Mutating a minibinder against 5-formyltetrahydrofolate cyclo-ligase

The starting design is a 63-residue, three-helix minibinder set against 5-formyltetrahydrofolate cyclo-ligase from Desulfovibrionaceae. All structures and binding effects here are model predictions, and experiments might show something different.

Target sequence: MPETEKDALRKRLIERRAGLSAEEVAEASEGVVSLIRTLIEWRNAGEVLLYWPVRGEIDLRPLMADLWQRGSRVLLPRCRPDQPGEMDLACATGEHELVPGAFAIMEPDADKCPPVPTCRPDIALVPGVGFDRRGNRLGFGGGYYDRLLATDALRDTLVIGVAHEFQLVDAVPVQPWDRPVHVVCTEEKLWRP

Starting binder: SDLYEIFEELLEQLTDEEKIEAYEYYLSLMDGAGPLSEEEKREIMEYLIEFARELIAEREARQ

Structure prediction before any mutation:
Amino acid sequence: MPETEKDALRKRLIERRAGLSAEEVAEASEGVVSLIRTLIEWRNAGEVLLYWPVRGEIDLRPLMADLWQRGSRVLLPRCRPDQPGEMDLACATGEHELVPGAFAIMEPDADKCPPVPTCRPDIALVPGVGFDRRGNRLGFGGGYYDRLLATDALRDTLVIGVAHEFQLVDAVPVQPWDRPVHVVCTEEKLWRP
Amino acid sequence: SDLYEIFEELLEQLTDEEKIEAYEYYLSLMDGAGPLSEEEKREIMEYLIEFARELIAEREARQ
């Protein structure tokens, strides 16, 4: 599959997401949050990997608040611009431990939240530009979540792709090393391929 | 690390909106499967530096 075909699909979906109003994003986010809250796996999770939303991504911050309220661990990525393609994970115990990172995206404060070099989250809620009904994921850059999801540490992790309904496409181009997510959740439905 | 020091200085000159734009550009450069070689990491950093310089130049041209 040519790289230009993936790039074209990615550009179209990113443009559509960028065109959403704040109200549309909030409404979709409420839908996704409500559906995730119905999962028994969510109710039992002690450690969850999430993301901070950017540019119209589904906003999962209410789920972070749920976890903090019940004493569960919230893992968030920190960008390592000094190490492109590398992911630094850290646990935050509340919103007060988040600071703007190098790219102005909120991340755990390095002074308060040491990196967690190994983690075994019960759930990973991952963003994507697109998903298909087989759980295949089209990412922003493709590499960094794909590499994380392929590690043995996440072997037992329930991986949930979160997206707007329009980000469900007929087919996502895949490579042999790509691992599908276990669940795809949009504001309309929760799908276990 | 010398490239990262240059990039870090450029990031300090970007607005928050420009930083998010640089983030999305950064993600687009990593499109592809598999681990990045040290040479690919260096190339990504060079592209980020050039992109940040272009953002600053475009903003200054509007003044």

The binder's second helix runs across the target's Phe103, Ala104, Ile105, Arg55 and Phe140. Its first helix lies against Pro81, Asp82 and Phe103, its third covers Pro84, and the loop between the second and third reaches Arg147 and Trp177. Each design below mutates the template, meaning the best binder so far, and is compared with it.

Design 1. E21D shortens a glutamate in the binder's second helix that only grazes the target's Arg55. The modelled interface improves, and this becomes the template. Asp21 forms a salt bridge with Arg55, and the backbone of the binder's Glu17 gains a hydrogen bond to the same arginine, although the binder's Glu24 stops packing against it. The charge is unchanged, so the shorter side chain probably places its carboxylate better.

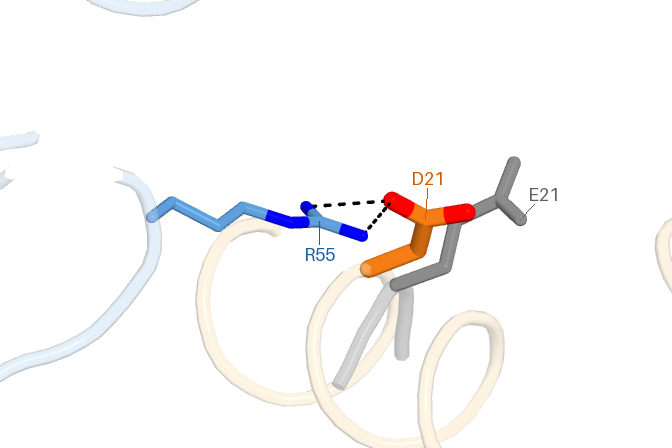
E21D beside the target's Arg55, with the old side chain in gray, the new one in orange and target residues in blue. Throughout, dashed lines are the polar contacts of just the one model drawn; only those that persist from model to model count as bonds in the text.

Design 2. K19Q replaces a second-helix lysine that rests on the target's Phe103 and Ala104. Here the modelled interface deteriorates. Gln19 keeps that packing and even adds a hydrogen bond to the backbone of Ala104, so the contacts do not explain the loss. The lysine's positive charge or longer aliphatic stem may matter.

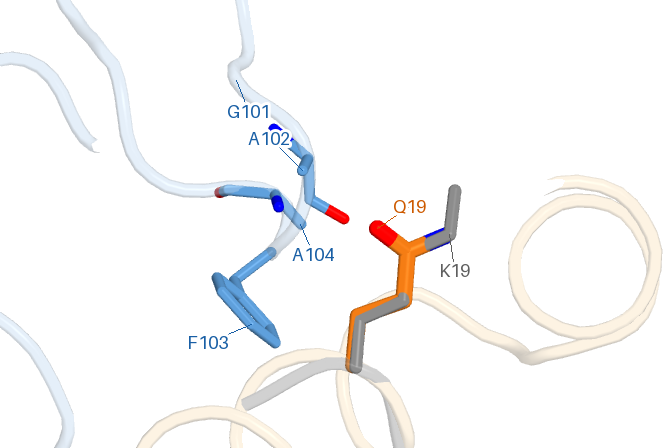
K19Q with the target's Gly101, Ala102, Phe103 and Ala104.

Design 3. E17T and L27H both alter the second helix. Glu17 holds the target's Arg55 through a salt bridge and a backbone hydrogen bond, while Leu27 packs on the target's Phe140 and bonds backbone to backbone with Gly142. Together they make the modelled interface deteriorate. The backbone bonds survive, but the salt bridge and the Phe140 packing go, and the binder's Tyr23 leaves the target's Cys79. Losing either a charge pair or a hydrophobic contact could be responsible.

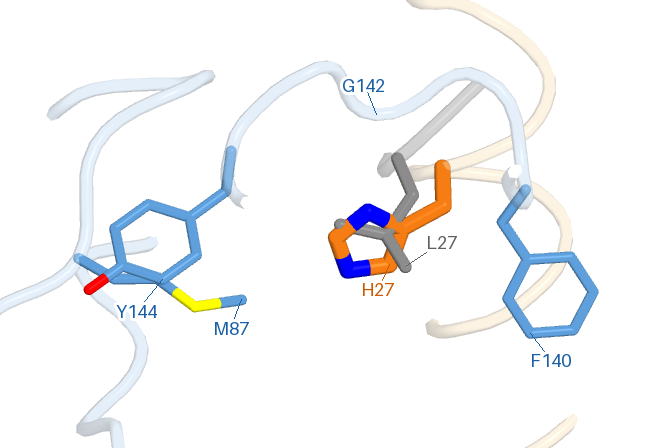
L27H among the target's Met87, Phe140, Gly142 and Tyr144.

Design 4. Y4K removes a first-helix tyrosine that lies against the target's Pro81 and Asp82. The result is a poorer modelled interface. Lys4 packs on Asp82 and forms a salt bridge with it, but has no contact with Pro81. Elsewhere the binder's Met30 gains the target's Pro84, and Tyr23 loses Cys79. An exposed charge pair may be poor compensation for an aromatic ring on a proline.

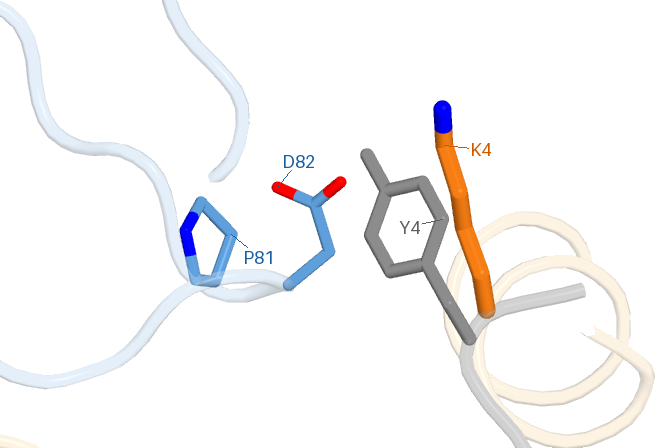
Y4K next to the target's Pro81 and Asp82.

Design 5. Y4R puts arginine in place of the same tyrosine on Pro81 and Asp82. Again the modelled interface deteriorates. Arg4 likewise pairs with Asp82 and misses Pro81. The binder's Met45 gains contact with Asp82, while its Lys41 loses a hydrogen bond to the target's Gln83. With both basic residues faring this way, the tyrosine's broad packing surface seems more useful than a complementary charge.

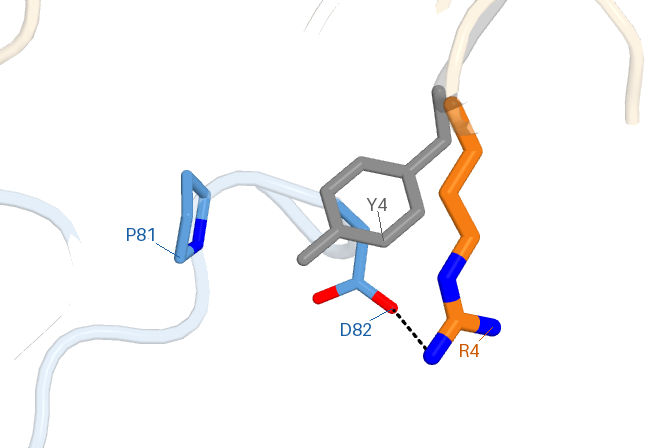
Y4R with the target's Pro81 and Asp82.

Design 6. D21Y exchanges the aspartate that pairs with the target's Arg55 for a large aromatic residue. The modelled interface deteriorates relative to the template. Tyr21 packs against Arg55 and hydrogen-bonds to it, but the salt bridge is gone, as are the hydrogen bonds from the binder's Glu17 backbone to Arg55 and from Lys41 to Gln83. The binder's Tyr26 does gain one to the target's Arg80 backbone. A compact anion appears to suit the arginine better than a neutral ring.

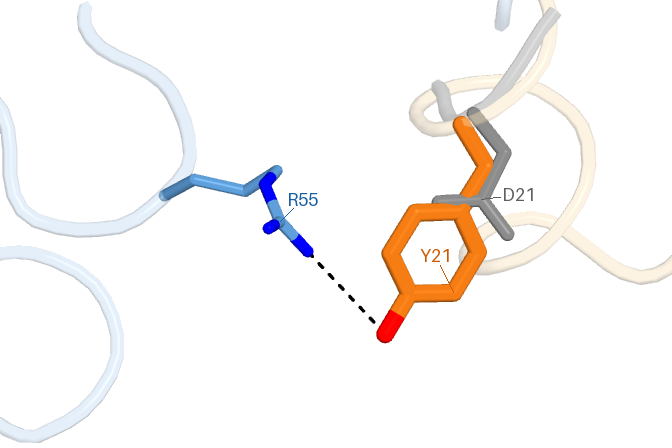
D21Y against the target's Arg55.

Design 7. S28D and M30S lie where the second helix gives way to the loop. Ser28 only brushes the target's Phe140, Gly141 and Gly142, whereas Met30 packs on Gly142 and Tyr144. With this pair, the modelled interface deteriorates. Neither new residue makes more than glancing contact, and the binder's Leu11 loses the target's Ala102, though Lys41 now packs on Glu86. Losing the methionine's nonpolar bulk is a plausible cause, but the added charge could also contribute.

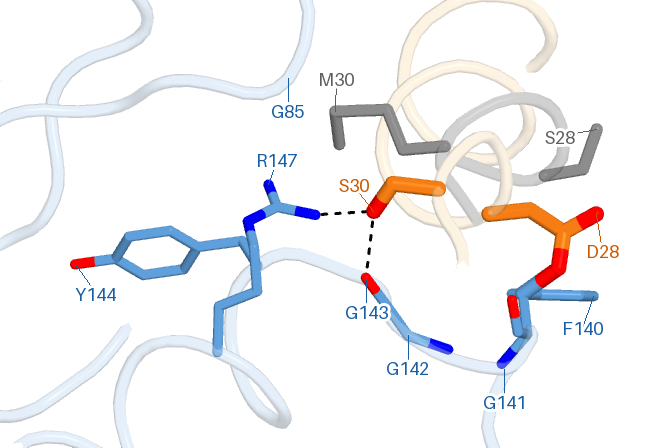
M30S and S28D near the target's Gly85, Phe140 to Tyr144, and Arg147.

Design 8. D16S and Y23L change two second-helix residues: Asp16 rests on the target's Ala104, and Tyr23 spans its Cys79, Phe103 and Ile105. The modelled interface deteriorates sharply. Ser16 has no steady contact, and Leu23 keeps Phe103 and Ile105 but misses Cys79. The binder's Tyr26 gains the bond to the Arg80 backbone, while Lys41 loses that to Gln83. Both new side chains are smaller and probably leave this surface underpacked, though their effects cannot be separated.

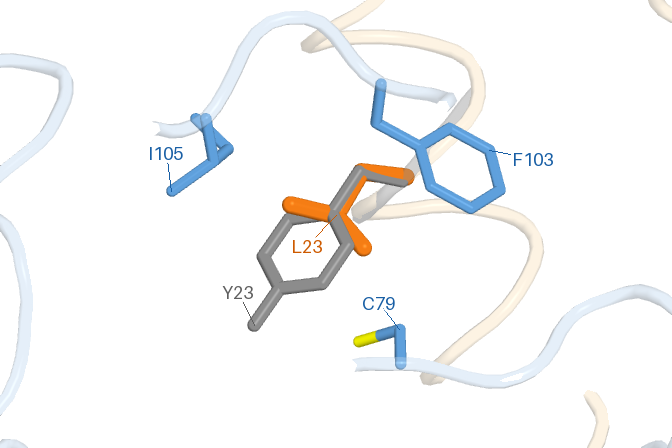
Y23L with the target's Cys79, Phe103 and Ile105.

Design 9. D21I replaces the aspartate paired with the target's Arg55, and K41R replaces a third-helix lysine that packs on Pro84 and hydrogen-bonds to Gln83. A large deterioration of the modelled interface follows. Arg41 stays on Pro84, bonds to its backbone and forms a salt bridge with the target's Glu86. Ile21, however, hardly reaches Arg55, and the Glu17 backbone bond disappears, although Glu24 packs on the arginine again. Given D21Y, I suspect the lost aspartate, but K41R is not tested alone.

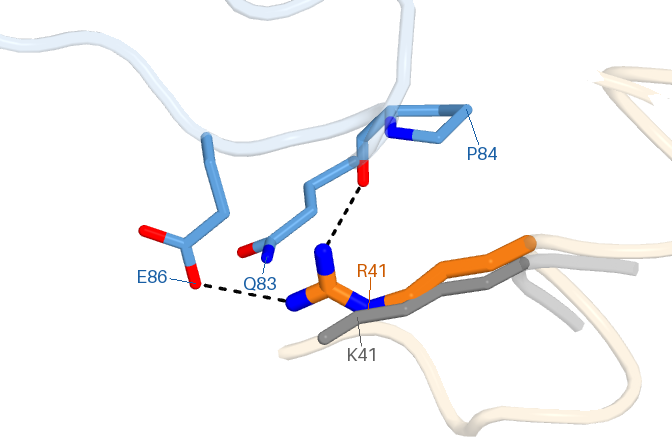
K41R beside the target's Gln83, Pro84 and Glu86.

Design 10. G32E adds a side chain to a loop glycine whose backbone hydrogen-bonds to the target's Arg147. The modelled interface is essentially unchanged, and the template stays. Glu32 gives up that bond and packs on the target's Trp177, so the loop may simply be trading contacts of similar worth.

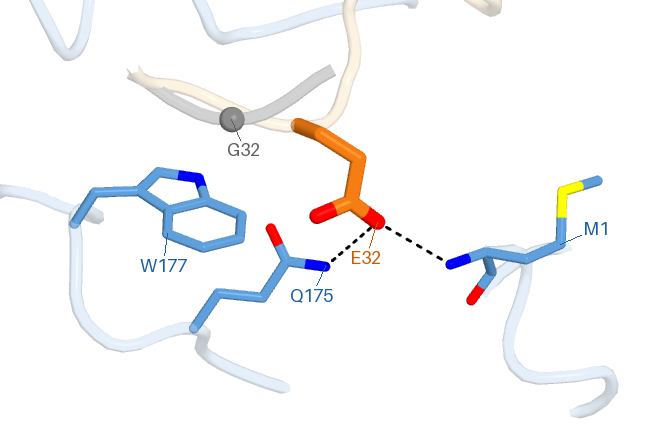
G32E with the target's Met1, Gln175 and Trp177.

Design 11. I20L swaps a second-helix isoleucine, which packs only on the target's Arg55, for its isomer. The modelled interface improves, and Leu20 joins Asp21 in the template. The leucine reaches the target's Val54 and Ile105 as well as Arg55, and the binder's Glu24 regains its packing on the arginine. Leucine branches one carbon farther from the backbone, which probably fits this nonpolar patch better, and it is also generally more comfortable in a helix.

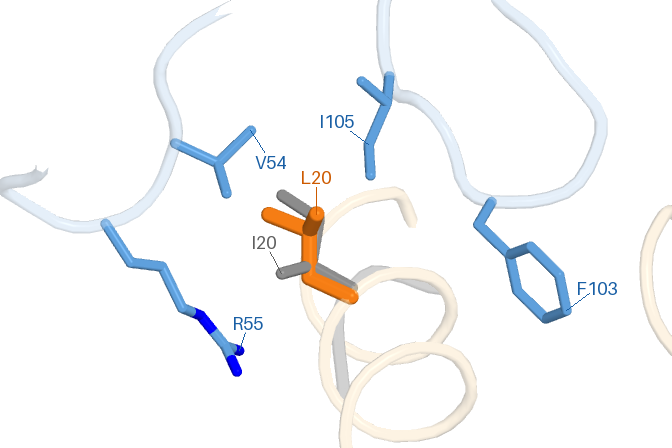
I20L among the target's Val54, Arg55, Phe103 and Ile105.

Design 12. D31E lengthens a loop aspartate that sits near a like charge, the target's Glu3. The modelled interface holds about level, so the mutation is not kept. Glu31 packs on the target's Trp177 and bonds through its backbone to Arg147, and the binder's Met30 gains a backbone bond to Gly143. But the acid remains near Glu3, and the Tyr23 contact with Cys79 and Glu24 packing on Arg55 are lost. The gains and losses may cancel.

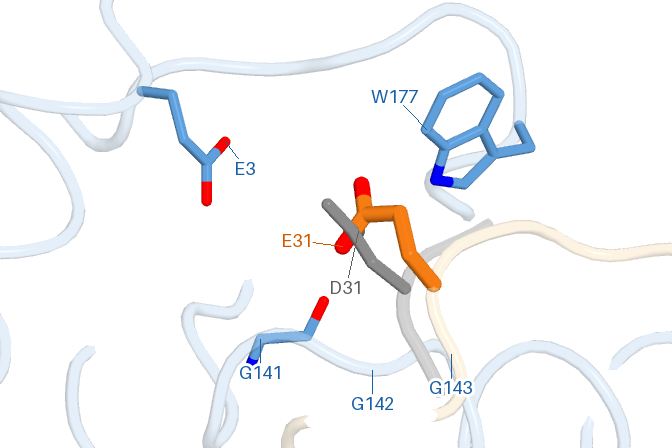
D31E near the target's Glu3, Gly141 to Gly143, and Trp177.

Design 13. F7L and K19R change two neighbours of the target's Phe103: Phe7 packs on it from the first helix, and Lys19 lies across it and Ala104. They make little difference to the modelled interface, and neither is retained. Arg19 preserves the lysine's contacts, while Leu7 leaves Phe103 and just brushes Pro81. Met30 gains the Gly143 bond, but Leu11 loses Ala102 and Glu24 its packing on Arg55. Unless the two effects offset each other, position 19 accepts another long cation and position 7 need not be aromatic.

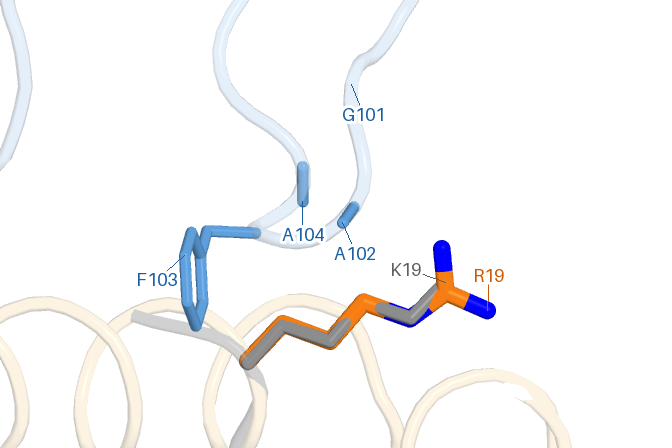
K19R with the target's Gly101, Ala102, Phe103 and Ala104.

Design 14. E17I replaces the glutamate that meets the target's Arg55 with both its carboxylate and its backbone. The modelled interface deteriorates. Ile17 keeps the backbone hydrogen bond but cannot form a salt bridge, and Tyr23 slips off Cys79. That slip also occurs without apparent cost in design 12, so the missing charge is the likelier cause.

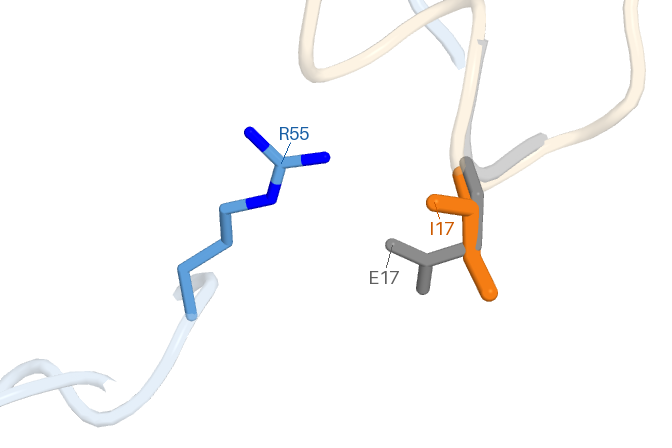
E17I beside the target's Arg55.

Design 15. E17Y puts an aromatic ring in place of that same partner of Arg55. This too leaves the modelled interface poorer. Tyr17 retains only the backbone bond, and Tyr23 again loses Cys79. Tyrosine lacks isoleucine's branching near the backbone, so their shared lack of charge seems a better explanation than shape.

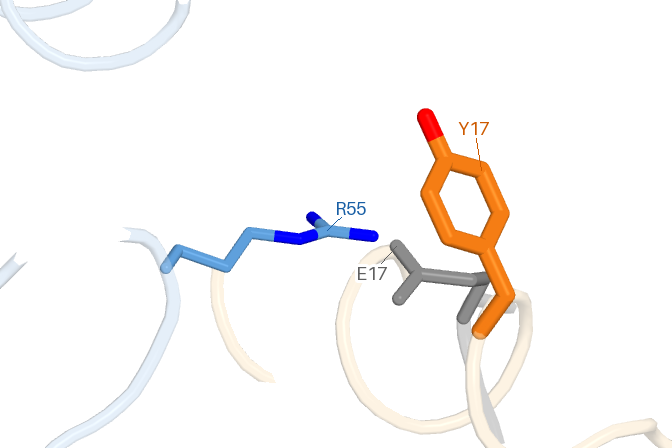
E17Y with the target's Arg55.

Design 16. E17T and D31E combine changes to the glutamate paired with the target's Arg55 and the loop aspartate near its Glu3. The combination makes the modelled interface deteriorate. Thr17 keeps only the backbone bond, Glu31 merely skims Glu3, Gly141 and Gly142, and Tyr23 loses Cys79. Since D31E alone is about neutral, E17T is the probable cause, in line with the other uncharged replacements there.

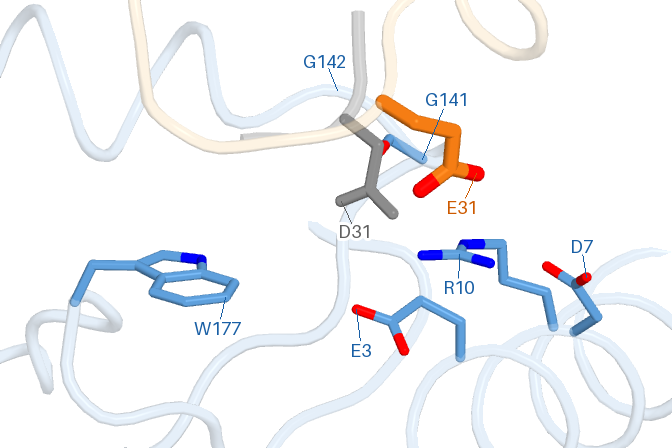
D31E with the target's Glu3, Asp7, Arg10, Gly141, Gly142 and Trp177.

Design 17. F7I and E9R both fall in the first helix, where Phe7 packs on the target's Phe103 and Glu9 has no steady target contact. The modelled interface improves, and both are carried forward. Ile7 packs on the target's Pro81, as the binder's Leu11 and Tyr26 now do, and Tyr26 bonds to the backbone of Arg80 instead of Gly85. Tyr4 loses Pro81, and Lys41 loses its bond to Gln83. The smaller residue may let the binder settle around the proline. Arg9 makes no steady contact but could act through overall charge or helix stability, so neither mutation can be credited alone.

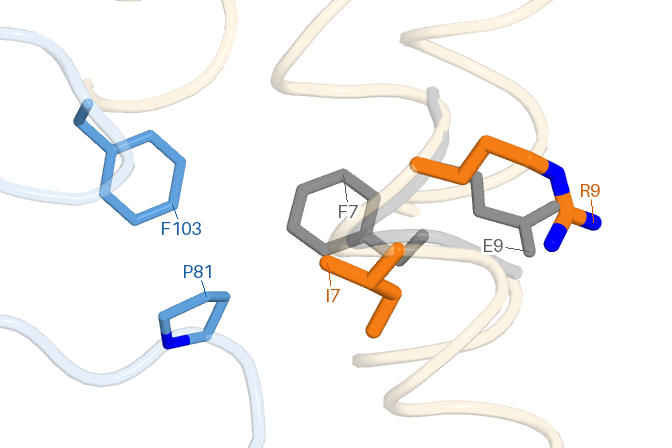
F7I and E9R, shown with the target's Pro81 and Phe103.

The best design overall is design 17, carrying F7I, E9R, I20L and E21D. Its modelled interface is greatly improved over the start and is predicted with confidence.

Final binder: SDLYEIIERLLEQLTDEEKLDAYEYYLSLMDGAGPLSEEEKREIMEYLIEFARELIAEREARQ

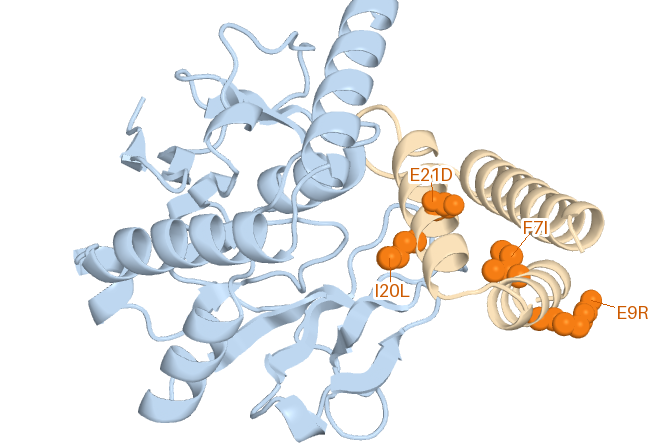
The final complex, with the target in pale blue, the binder in pale orange and the side chains that differ from the start as orange spheres.

For this target, the predictions favor acids around Arg55: the binder's Glu17 and a short Asp21, alongside Glu24, which also pairs with the target's Arg17. Beside them they favor leucine at position 20, reaching Val54 and Ile105. The target's Cys79, Pro81 and Phe103 take nonpolar and aromatic side chains, supplied by Ile7, Leu11, Tyr23 and Tyr26, with the long, basic Lys19 across Phe103 and Ala104. Leu27 and Met30 cover the surface around Phe140 and Tyr144, while Leu36, Lys41, Ile44 and Met45 enclose Pro84, though none of these is mutated alone. Loop positions 31 and 32 each tolerate glutamate without benefit.

The predictions argue against uncharged residues at binder positions 17 and 21, glutamine at 19, and trading Tyr4 for a cation to pair with the target's Asp82. Less certainly, because the evidence comes from paired mutations, they also argue against smaller or more polar side chains at 23, 27 and 30, and against trimming Asp16.